A nanobody against an SRPBCC domain protein from Bacillota

The nanobody covers one face of a helix and the neighbouring loops on its target, an SRPBCC domain-containing protein from Bacillota. This surface mixes charged side chains with small hydrophobic patches. All structures and binding effects described here are predicted by computation, not measured.

Target sequence: MKNMEFSIEIHASKDKVWATLWDDATFRDWASLIDEGTYMKGIMTEGNEIQFLSSLNGYGVTSLIAKLSPNEYVLFRHNADTKESGQQEREKEWTGGTESYSLSEKNGVTTLIVKIDVPQEQEETFRIRIPEALERIKTLAEK

Starting nanobody: EVQLVESGGGLVQAGGSLRLSCVASGITLSDNLVAWYRQPPGNERDWVATIYKGKTYYADSVKGRFTVSRDNAKNTLYLQMNSLEPEDTATYYCWDFGHHIWGQGTLVTVSS

Numbering is sequential along each chain, with no antibody scheme. Initially, the binder's CDR1 and CDR2 lie over target helix residues T125, I128, R129 and E132, while CDR3 reaches from the helix to D35. Binder framework residues Y37 and R45 hold target E121, and binder W47 rests on target E124. Each round mutates the best design so far, called the reference.

Round 1 makes Y57D in CDR2, and the design ranks far worse. Binder Y57 lies against target I128, whereas the variant has no reliable binding pose. A short, charged aspartate is probably a poor cover for this hydrophobic side chain.

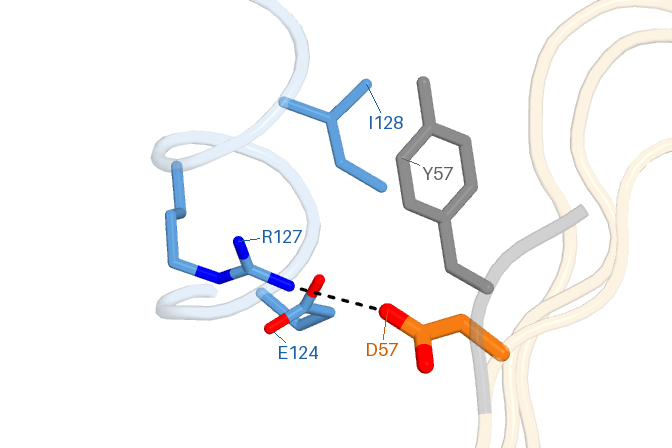
Y57D near target E124, R127 and I128, with the old side chain gray, the new one orange and target residues blue. The close-ups each come from a single predicted structure, whose polar contacts are dashed; some don't hold up in repeat predictions, and the text doesn't count them.

In round 2, F97R in CDR3 gives a large predicted loss. Binder F97 nestles among target D35, T125, F126 and R129. With arginine the complex cannot be modelled with confidence, perhaps because a long cation is unwelcome beside target R129.

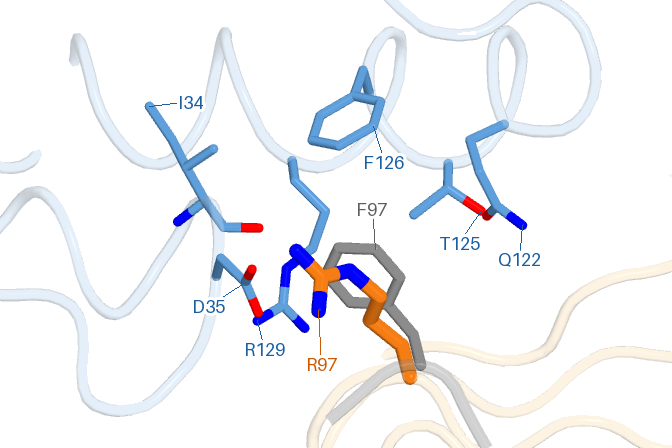
F97R overlaid on the earlier pose, with target D35, T125, F126 and R129.

Round 3 tries D31G in CDR1, which ranks better and becomes the reference. Neither residue keeps a steady contact with the target, so contacts do not explain the gain. Removing a negative charge or freeing the loop's backbone might contribute.

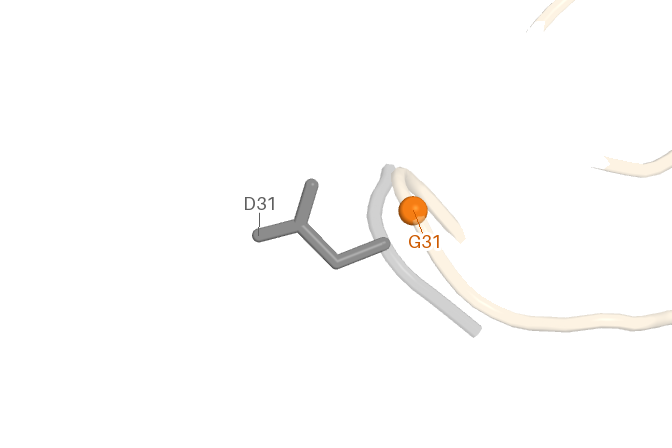
D31G, with no target residue close enough to be drawn.

F97L, in round 4, ranks far worse. In the reference, the binder's phenyl ring touches target I34, T125, F126 and R129. Leucine leaves the pose uncertain, which suggests that hydrophobicity alone cannot replace the ring.

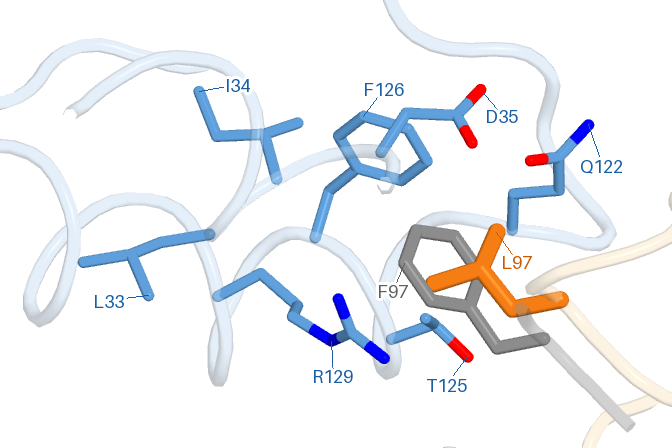
F97L among target I34, T125, F126 and R129.

Round 5 tests F97V, and the predicted loss is large. No dependable pose emerges. Valine is shorter than leucine and branches near the backbone, so it may be unable to span the ring's site.

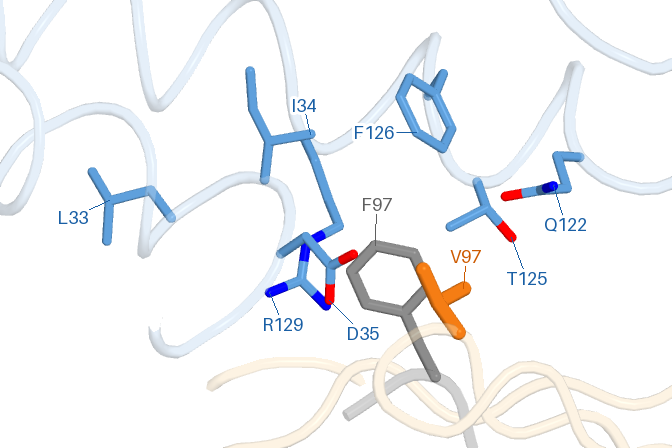
F97V beside target I34, T125, F126 and R129.

With F97Q, round 6 brings a predicted gain, and the mutation is kept. Glutamine retains the contact with target T125 and gives up the one with F126, but forms hydrogen bonds to target R129 and the backbone of I34. Its neutral amide can both donate and accept, which seems to suit polar groups that phenylalanine only covered.

Other contacts shift too. The backbone of binder G98 now hydrogen bonds to target N57, and binder H100 settles against target Y59, while binder L33 loses touch with target I128.

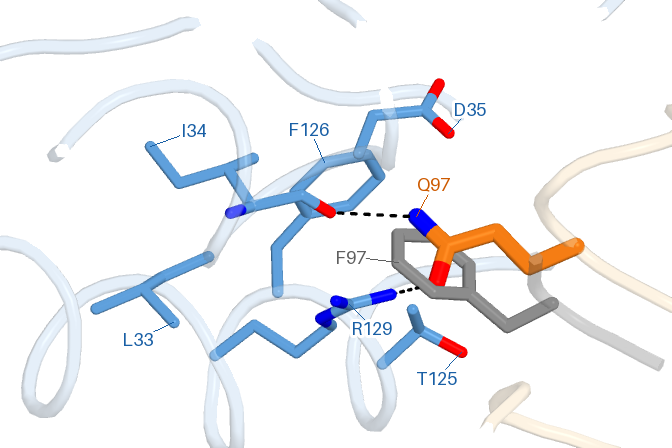
F97Q with target I34, T125, F126 and R129.

Round 7 introduces W95M in CDR3, and it ranks worse. Binder W95 leans on target Q122 and T125, but methionine only grazes T125. A thin, flexible chain apparently cannot supply the broad surface of the indole ring.

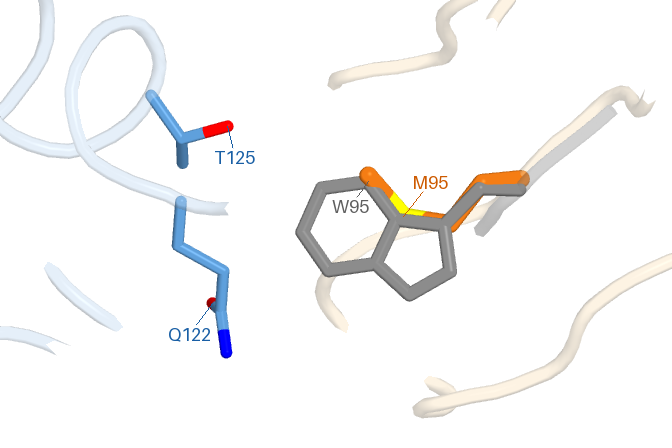
W95M next to target Q122 and T125.

Round 8 combines Y52E/Y57R in CDR2, for a large predicted loss. In the reference both binder tyrosines cover target I128, and Y52 also lies against and hydrogen bonds to target R129 and E132. Replacing both rings with charged chains leaves no trustworthy pose, though the loss cannot be assigned to either mutation.

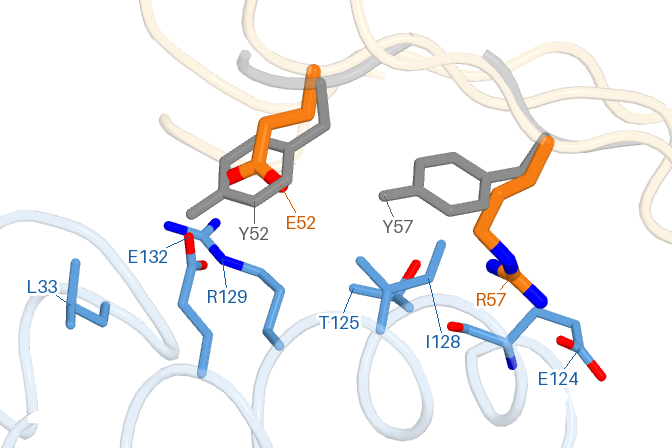
Y52E/Y57R overlaid on the earlier pose, with target E124, I128, R129 and E132.

The CDR3 mutation of round 9, H100N, ranks far worse. Binder H100 rests on target Y59, and with asparagine the nanobody's placement becomes unclear. Asparagine preserves some of histidine's hydrogen-bonding ability, so the missing ring may be what matters.

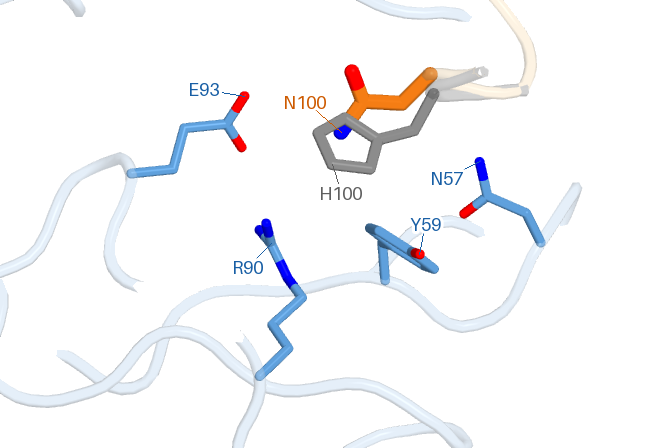
H100N overlaid on the earlier pose, near target N57, Y59, R90 and E93.

In round 10, Y52D produces a large predicted loss, with no convincing pose. Aspartate is probably too short to reproduce the tyrosine's contacts with target I128, R129 and E132, and it brings a negative charge toward E132.

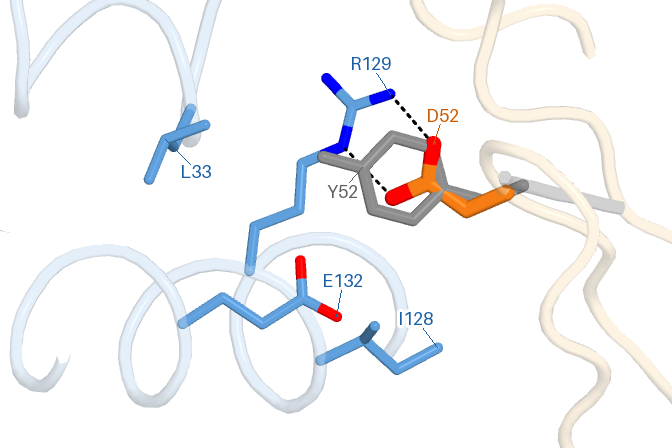
Y52D facing target I128, R129 and E132.

Round 11 makes Q97Y, and this design ranks far worse. The glutamine's hydrogen bonds to target I34 and R129 give way to an unsettled pose. Since phenylalanine was accommodated earlier, a ring as such is unlikely to be the problem. The added hydroxyl may overreach a tight site.

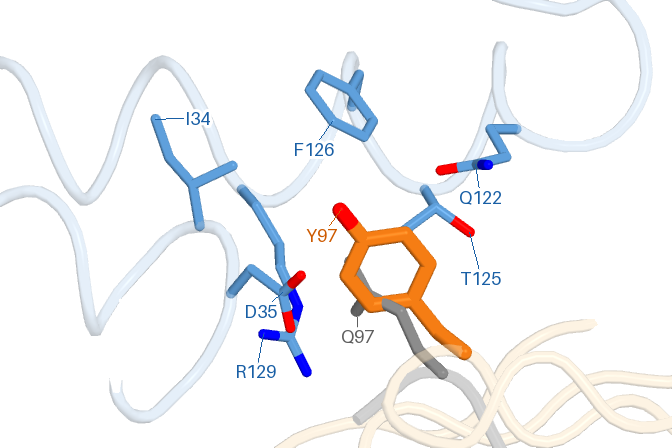
Q97Y among target I34, T125, F126 and R129.

Y52F follows in round 12 and ranks far worse. Only the hydroxyl is removed, yet the pose is no longer reliable. This suggests that the tyrosine's hydrogen bonds to target R129 and E132 matter alongside its cover of I128. Neither the ring alone nor a carboxylate appears sufficient.

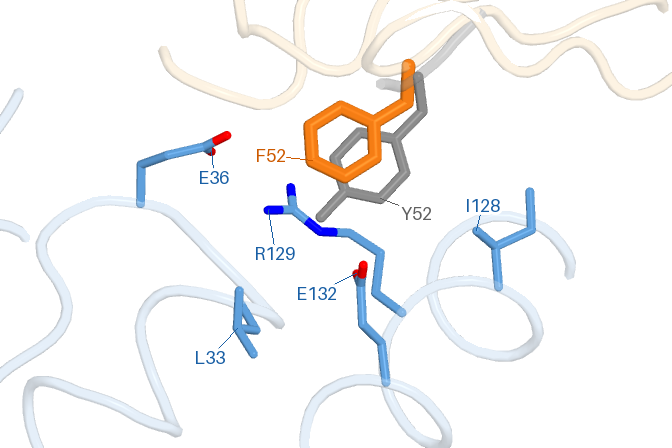
Y52F overlaid on the earlier pose, with target I128, R129 and E132.

Round 13 pairs N32R/L33R in CDR1, and a large predicted loss results. Binder N32 only brushes target E36, while binder L33 sits against target T125 and R129. The variant has no well-defined pose. An arginine at 33 could crowd or repel target R129, but this round cannot separate the mutations.

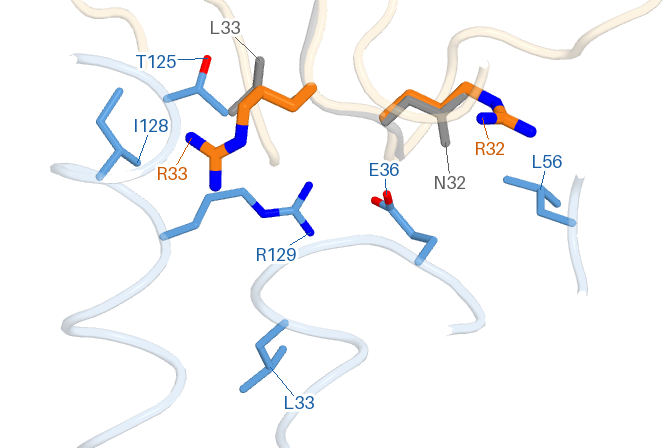
N32R/L33R overlaid on the earlier pose, with target E36, T125 and R129.

For round 14 the mutation is Y57K, which ranks far worse and yields no credible pose. Lysine fails like aspartate despite its opposite charge, so losing the ring over target I128 is a likelier cause than the sign of the charge.

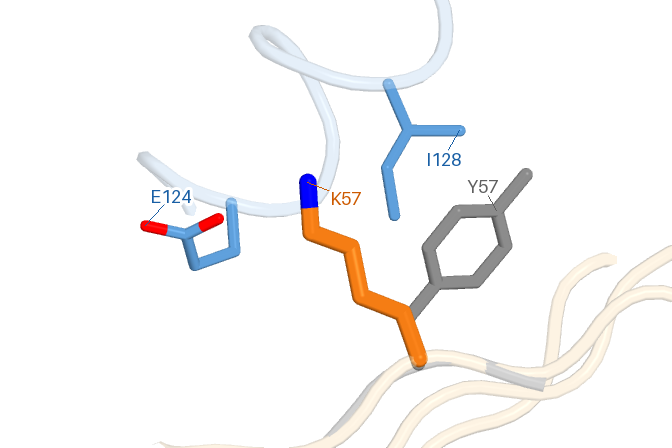
Y57K overlaid on the earlier pose, beside target E124 and I128.

Round 15, L33P, gives a large predicted loss, and the pose becomes doubtful. Proline lacks leucine's reach toward target T125 and R129, and its constrained backbone may also distort CDR1.

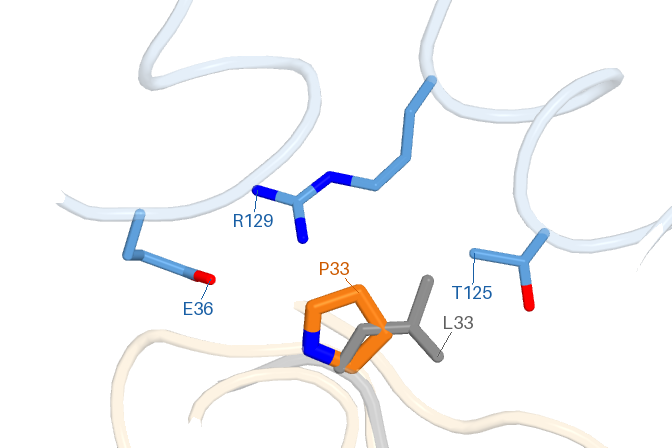
L33P overlaid on the earlier pose, near target E36, T125 and R129.

In round 16, N32R/H99Y ranks better and becomes the reference. Binder R32 turns a glancing contact with target E36 into a salt bridge. In CDR3, binder H99 only skimmed target L56 and N57, whereas the larger tyrosine lies against hydrophobic L56. Either mutation or both could account for the gain. Because R32 is accommodated here, L33R is the likelier cause of the loss in round 13.

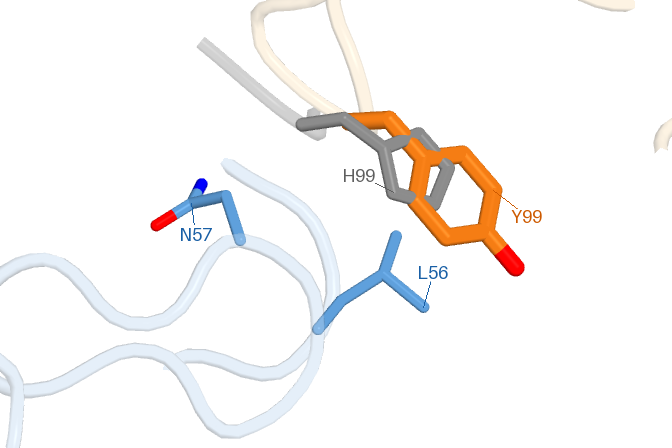
H99Y beside target L56 and N57.

Round 17 tries Y57R/G98Y, and it ranks far worse, with no reliable pose. Binder Y57 had covered target I128, and the backbone of binder G98 had bonded to target N57. A bulky ring may disturb that close backbone approach, but the other charged replacements of Y57 suggest that arginine alone could explain the loss.

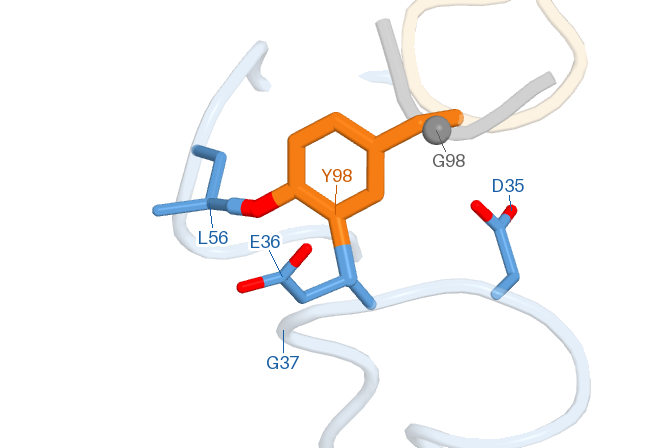
G98Y near target D35, E36, G37 and L56.

The best design overall is the one from round 16, carrying D31G/N32R/F97Q/H99Y. It ranks far better than the start, and its interface is predicted with confidence.

Final nanobody: EVQLVESGGGLVQAGGSLRLSCVASGITLSGRLVAWYRQPPGNERDWVATIYKGKTYYADSVKGRFTVSRDNAKNTLYLQMNSLEPEDTATYYCWDQGYHIWGQGTLVTVSS

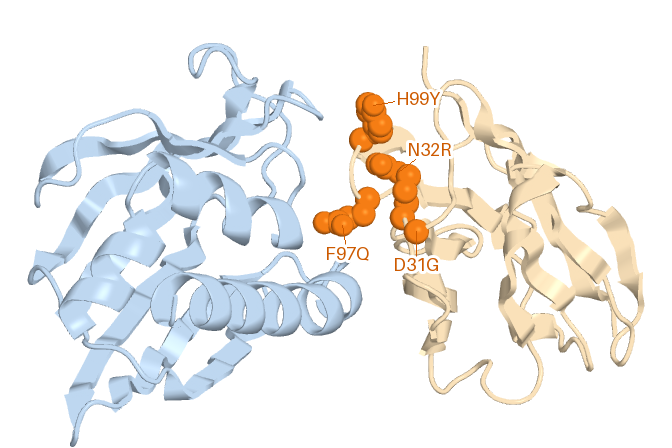
The final complex, with the target pale blue, the binder pale orange and the side chains that differ from the start as orange spheres.

Along the target helix, the predictions favor a binder with tyrosine at 57 to cover I128, tyrosine at 52 to cover it too and hydrogen bond to E132, and leucine at 33 against T125 and R129. Tryptophan at 95 suits target Q122 and T125. At binder position 97 they prefer glutamine, linking target R129 to the I34 backbone, with phenylalanine the runner-up.

Around the helix, they favor histidine at binder position 100 against target Y59 and, as a pair, arginine at 32 for target E36 and tyrosine at 99 for target L56. Glycine is preferred to aspartate at binder position 31, for reasons unclear. Binder Y37 and R45 at target E121, W47 at E124 and K53 at E132 keep their contacts but were never varied.

The predictions argue against charged replacements for either CDR2 tyrosine, removing the hydroxyl at 52, and giving up the rings at 95 or 100. They also disfavor arginine, leucine, valine or tyrosine at 97, and proline or probably arginine at 33. Bulk at binder position 98 remains suspect, but was never tested alone.